Fitting a minibinder to a Rhodococcus flavin reductase

The site on this Rhodococcus flavin reductase family protein posed a mixed chemical problem. Its strands and loops interleaved greasy side chains with charges and polar backbone, so a 67-residue minibinder had to cover hydrophobic surface without stranding groups that need hydrogen bonds. Every structure here was computed, and every verdict on binding came from a prediction rather than a measurement.

The target: MAAWATGCAVITAEHAGEKVAMVCNSFNAVSLDPLLVSWCAARTSSSIEAWSEVTSWAVHILAEDQQALVEKFSRKGADKFADIDTFTGTNGAPLLDGCSVVLECDTWRRYDGGDHIILVGEVNTLTVNSRKSLVQADGQFLSR

The starting binder: GPDTEKIDLTKNSKEYLILFPSLKEVKAADVKDKKEVEKKVEEYKKEVRKEVGDKDKKIIVILLADN

Each candidate changed the baseline, meaning the best binder so far.

1. With K34A, E38D and D66N, the binder was predicted to bind more readily, and this became the baseline. In the helix, Ala34 gave up lysine's salt bridge to target Glu64 and packed on Trp4, while Asp38 reached the target's Trp4 and Arg144. Near the binder's C-terminus, Asn66 hydrogen-bonded to the backbone of target Phe27, as an amide donor can. The pose also shifted, so no single change could claim the credit.

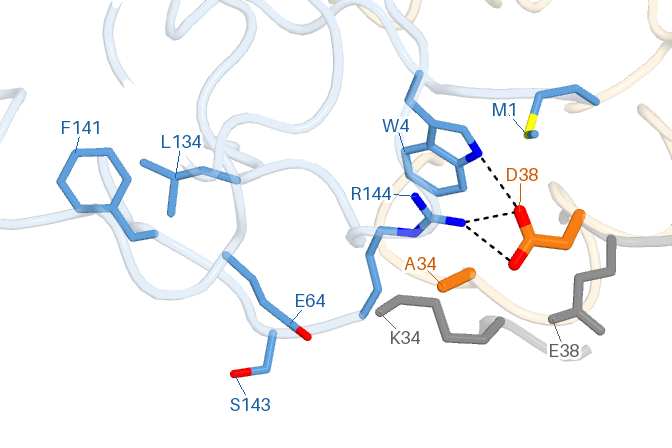
K34A and E38D near target Trp4, Glu64 and Arg144, with old side chains gray, new ones orange and target residues blue. Dashes in these pictures mark polar contacts in a single prediction; the description keeps to bonds found in a majority of the models.

2. Judged against that baseline, the V31A and D38H variant had a firmer predicted hold, and both changes were kept. Loop residue 31 left target Trp4 as the pose moved again. His38 traded aspartate's contacts for packing on target Lys132 and Ser133 and hydrogen bonds to Glu64 and the Ser133 backbone. A ring that both packs and hydrogen-bonds plausibly suited this polar patch.

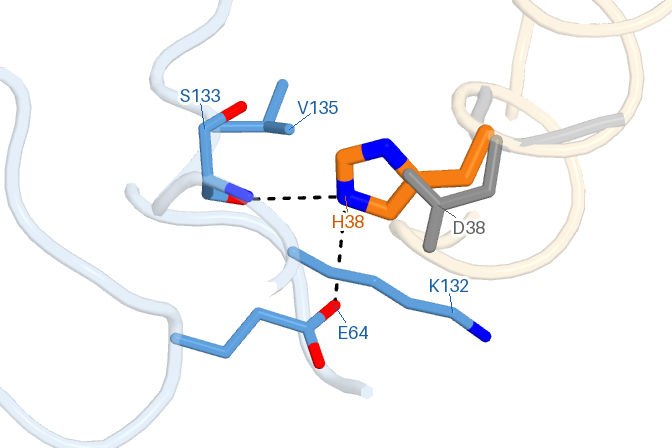
D38H beside target Glu64, Lys132 and Ser133, with the old binder laid onto the new pose.

3. I'd call F20L, L23S and H38D a heavy loser for predicted binding. Loop residue Phe20 had covered a hydrophobic patch including target Phe27, Ala29 and Leu35, which leucine only grazed. Ser23, also in a loop, moved from target Ala137 to Trp4. Asp38 made salt bridges to target Lys132 and Arg144 but lost histidine's contacts with Glu64 and Ser133.

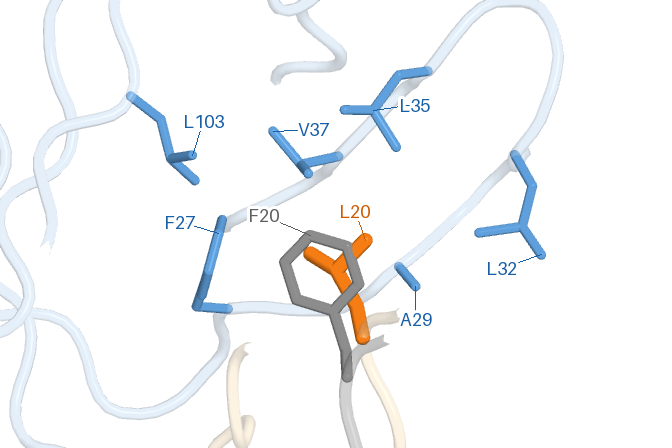
F20L against target Phe27, Ala29, Leu32, Leu35, Val37 and Leu103.

4. The L19Q and I60V variant engaged the target less strongly than the baseline in the model. In the second strand, Gln19 lost a marginal contact with target Leu32. In the third, Val60 hardly reached target Leu126 and Val128, where isoleucine had packed. Both changes removed greasy surface, a likely cost.

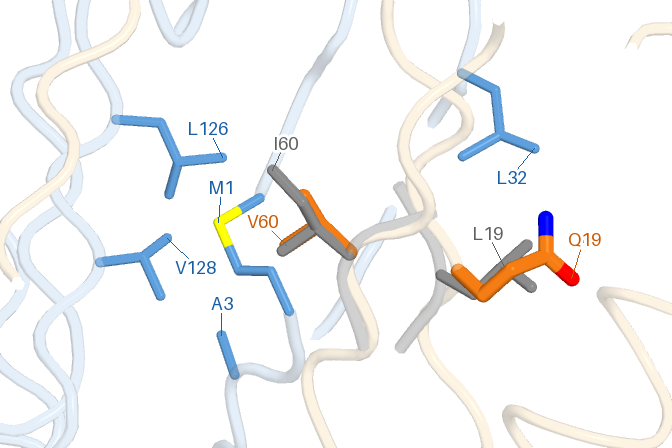
I60V and L19Q with target Leu32, Leu126 and Val128.

5. Carrying F20L and L23S, the binder was expected to bind more readily, and it became the baseline. Leu20 covered less than phenylalanine but packed on target Phe27 and Ala29. Ser23 hydrogen-bonded to the backbone of target Ala5, and the binder's own Ala29 gained a backbone bond there too, suggesting that the small hydroxyl helped seat the target's N-terminal loop. Only residue 38 differed from candidate 3, which showed how much the model preferred histidine to aspartate here.

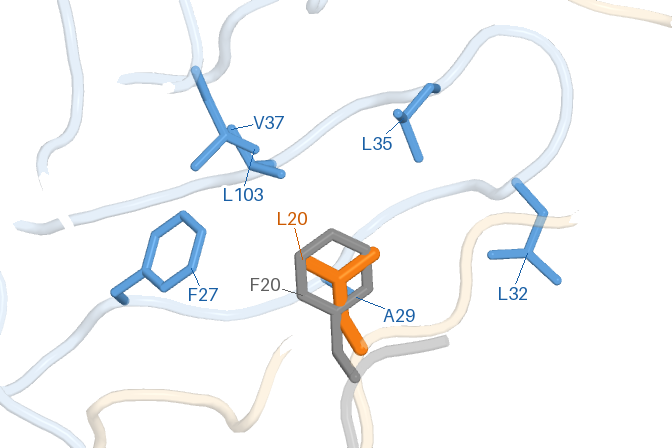
F20L beside target Phe27, Ala29 and neighboring hydrophobic residues.

6. Next to this baseline, the modelled hold of the D3E, T10K and S23L variant was far looser. Glu3 kept the backbone bond to target Ser130, and Lys10 still packed on Asn124. Leu23, lacking a hydroxyl, returned to target Ala137, and both hydrogen bonds to Ala5 vanished, the likeliest source of the loss.

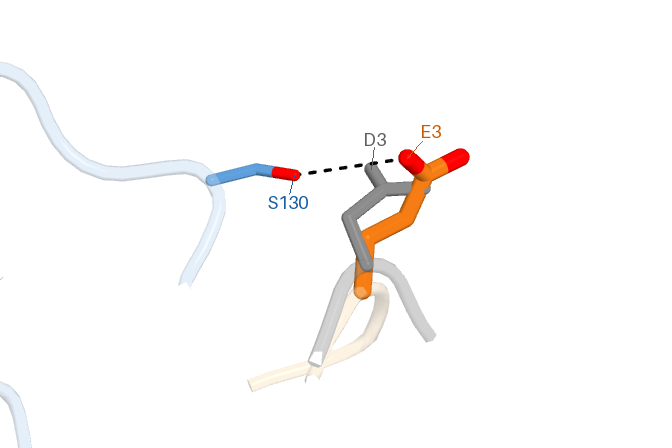
D3E beside target Ser130.

7. I'd count L20A with A65T as a large predicted loss. Ala20 no longer reached target Phe27. In the binder's tail, Ala65 had nestled against target Gly7, Cys8, Ala9 and Phe27, with backbone bonds to Ser26 and Phe27. Thr65 contacted only Asn25, perhaps because its branched side chain would not fit that niche.

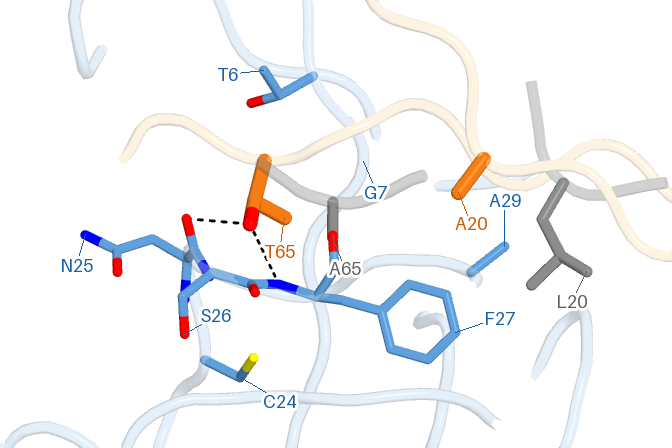
A65T and L20A near target Gly7, Asn25, Ser26, Phe27 and Ala29.

8. The A34E and A65K variant was computed to engage far less strongly than the baseline. Ala34 had packed on target Leu142 and bonded to the Ser143 backbone. Glu34 instead paired with target Arg144, but sat near the like-charged Glu64. Long, charged Lys65 left alanine's niche for target Trp4, and the pose shifted.

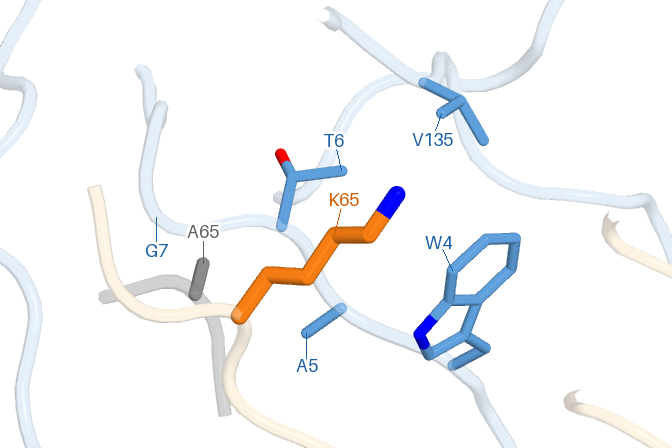
A65K near target Trp4, Thr6 and Gly7, with the old binder laid onto the new pose.

9. Given D3E, A34K and N66D, the binder was predicted to bind much less readily. Glu3 again held target Ser130, and Lys34 restored the salt bridge to Glu64 in a shifted pose. Asn66 had hydrogen-bonded to target Thr6 and Asn28, whereas Asp66 made no lasting contact. The regained charge pair apparently could not make up for the lost neutral bonds.

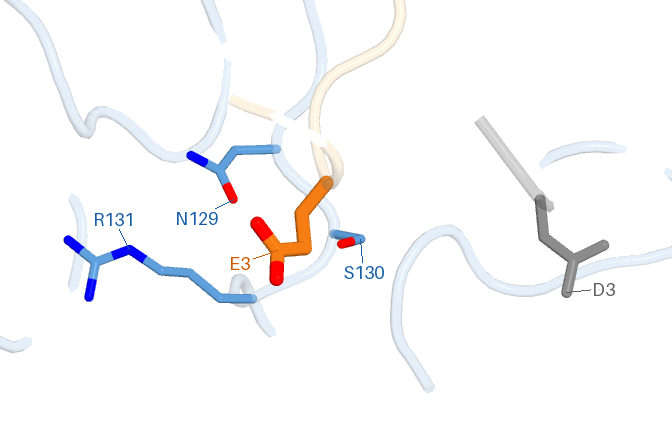
D3E near target Asn129, Ser130 and Arg131, with the old binder laid onto the new pose.

10. Against the baseline, the T4V, D33A and A65L variant's predicted grip was much looser. In the first strand, Val4 lacked the hydroxyl that had presumably bonded to target Asn129. Residue 33 stayed peripheral. Leu65 touched only target Thr6 as the pose moved, hinting that the niche lacked room even for an uncharged, greasy group.

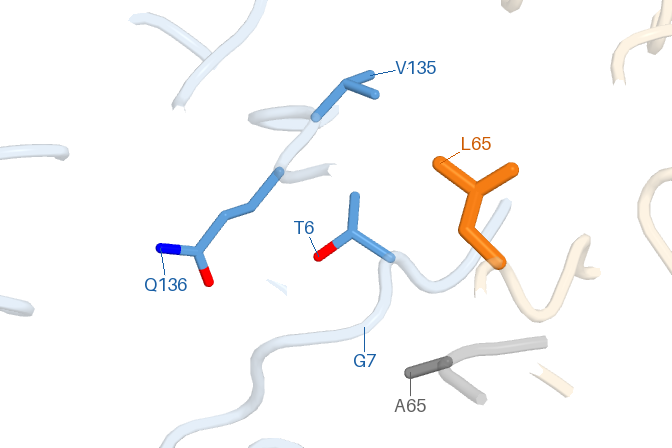
A65L near target Thr6, Gly7 and Val135, with the old binder laid onto the new pose.

11. I'd rate S23E with A65I a major setback for modelled binding. Glu23 lost serine's bond to target Ala5 and found no steady partner. Ile65 packed on target Trp4 and bonded to the Ala5 backbone in a shifted pose, abandoning Ser26 and Phe27. Both small residues had probably been hard to replace.

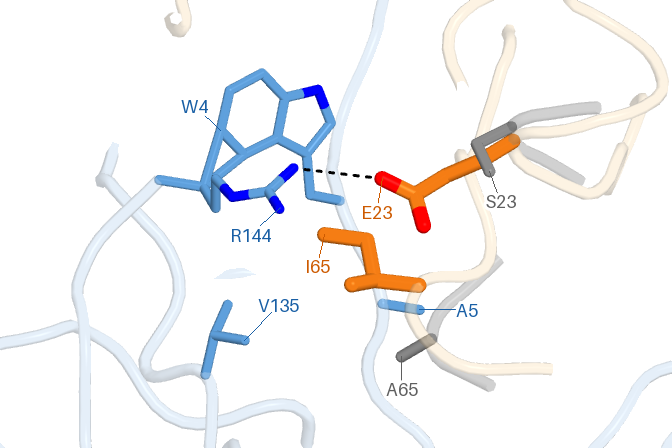
A65I and S23E near target Trp4 and Ala5, with the old binder laid onto the new pose.

12. The L20Y and L64F variant engaged the target far less strongly in the prediction. Tyr20 covered more of the hydrophobic patch, adding target Leu35 and Val37. In the tail, Phe64 kept target Phe27 but lost leucine's backbone bonds to Thr6 and Gly7. The ring may have displaced the tail, although tyrosine's hydroxyl could also have cost something.

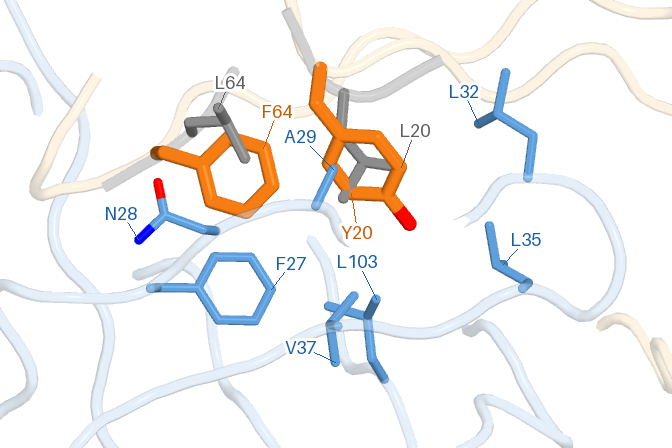
L64F and L20Y beside target Phe27, Asn28, Ala29, Leu35 and Val37.

13. With L9I and L63K, the binder was expected to bind far less readily. Ile9, just past the first strand, kept its backbone bond to target Asn124 and exchanged Val123 for Leu126. Lys63 lost leucine's packing on target Thr6, and contacts with Ala5 thinned, suggesting that a charge there unsettled the target's N-terminal loop.

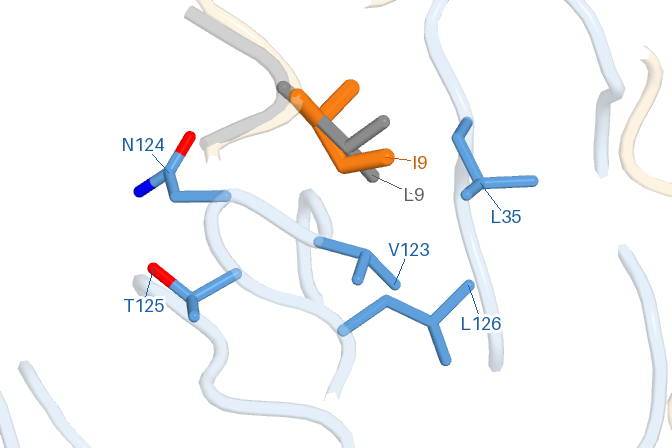
L9I beside target Val123, Asn124 and Leu126.

14. Compared with the baseline, the H38E and L63W variant had a far weaker computed hold. Glu38 paired with target Arg144 but lost Glu64 and Ser133, much as aspartate had. Trp63 gained contacts with target Ala5, yet neighboring Leu64 lost its backbone bonds to Thr6 and Gly7, possibly through crowding.

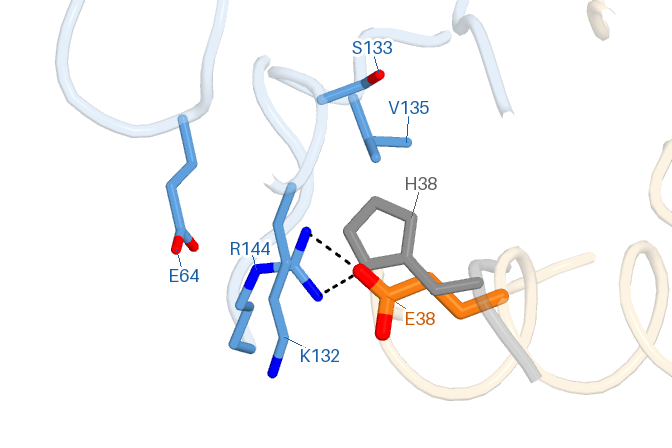
H38E among target Glu64, Lys132, Ser133 and Arg144.

15. I'd call K6N with S23L another large loss in predicted binding. In the first strand, the shorter Asn6 bonded to target Thr127 in place of lysine's contacts with Thr90 and Thr125. Leu23 again left target Ala5 for Ala137. The echo of candidate 6 pointed toward serine's importance, without isolating it.

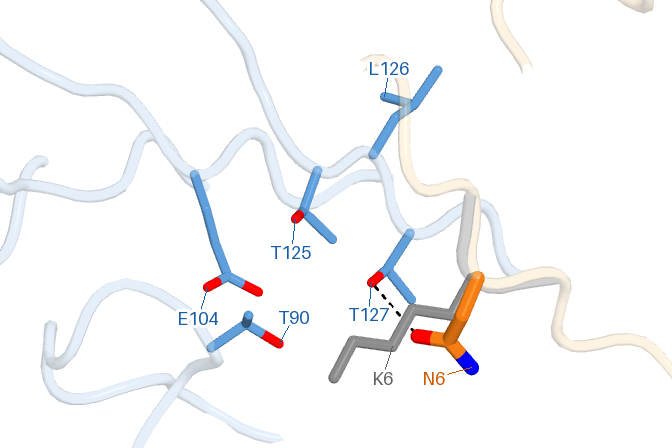
K6N near target Thr90, Thr125 and Thr127.

16. The L20N and I60A variant was predicted to engage much less strongly, and the model could not place it reliably. Leu20 had covered target Phe27 and Ala29, and Ile60 had covered Leu126 and Val128. A polar amide and a lone methyl probably served those greasy patches poorly, though there were no trustworthy new contacts to check.

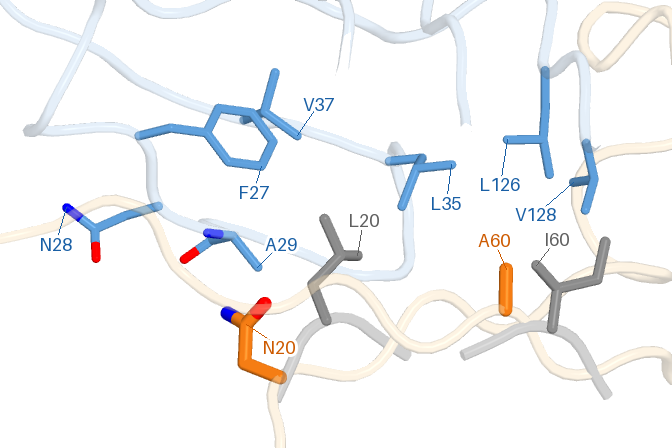
L20N and I60A with target Phe27, Ala29, Leu126 and Val128.

17. Bearing A34Y and A65Y, the binder bound far less readily in the model. Tyr34 left target Leu142 and Ser143 for Lys132, and Tyr65 left its niche for Ala137. The pose shifted and the bonds to target Ala5 disappeared, consistent with rings too large for spaces that alanine had filled.

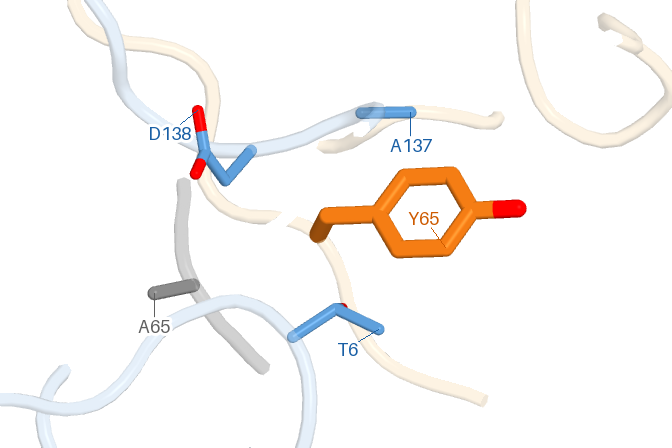
A65Y near target Thr6, Ala137 and Asp138, with the old binder laid onto the new pose.

18. Set against the baseline, the K6I, I60T and N66V variant's predicted hold was far looser, and its placement was uncertain. The changes removed polar side chains that had bonded to target Thr90 and Asn28, and put a hydroxyl where isoleucine had met Leu126 and Val128. That polarity mismatch was a plausible cause, but no dependable pose confirmed it.

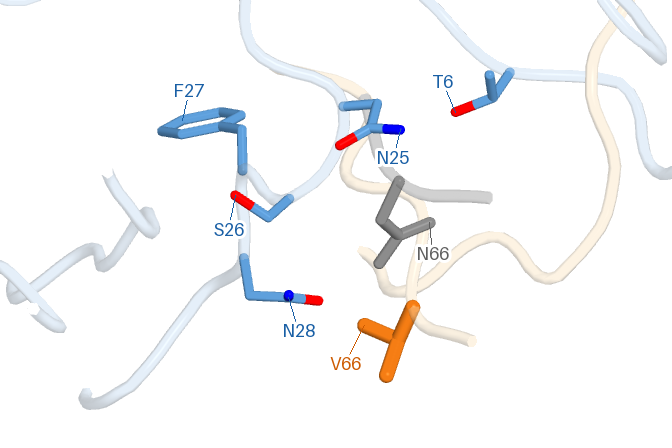
N66V near target Thr6, Ser26 and Asn28, with the variant laid onto the earlier design's pose.

Candidate 5 was the best overall, carrying F20L, L23S, V31A, K34A, E38H and D66N. Its predicted binding far exceeded the starting binder's, and its modelled interface was confident.

The final binder: GPDTEKIDLTKNSKEYLILLPSSKEVKAADAKDAKEVHKKVEEYKKEVRKEVGDKDKKIIVILLANN

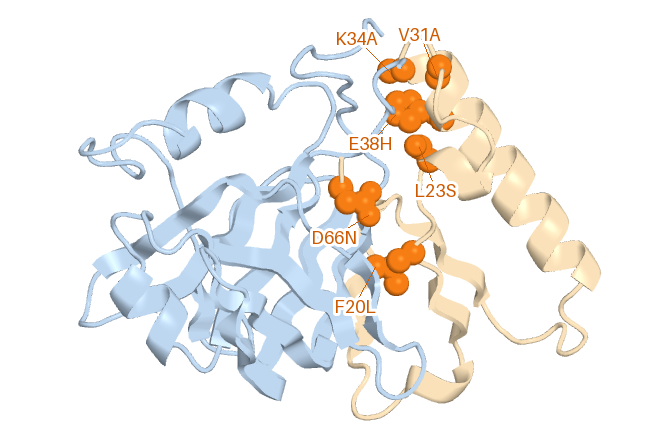
The final complex, with the target pale blue, the binder pale orange and side chains that differ from the start as orange spheres.

What did this target want? The predictions favored backbone pairing at both ends of the binder: residues 3 to 9 along target Asn124 to Ser130, and residues 64 to 67 against target Thr6, Gly7 and Asn25 to Phe27. Between them, they favored hydrophobic side chains at binder Leu20, Ile60, Leu63 and Leu64, small ones at Ser23, Ala34 and Ala65, and hydrogen-bonding ones at Thr4, Lys6, His38 and Asn66.

The clearest things to avoid were anything larger than alanine at 65, which accompanied a large predicted loss every time, and an acid in place of His38. Shrinking Ile60, replacing Ser23 and putting rings at 63 or 64 also fared badly, though always alongside other changes. In these models, a new salt bridge was a poor trade for a close fit that kept the backbone hydrogen bonds intact.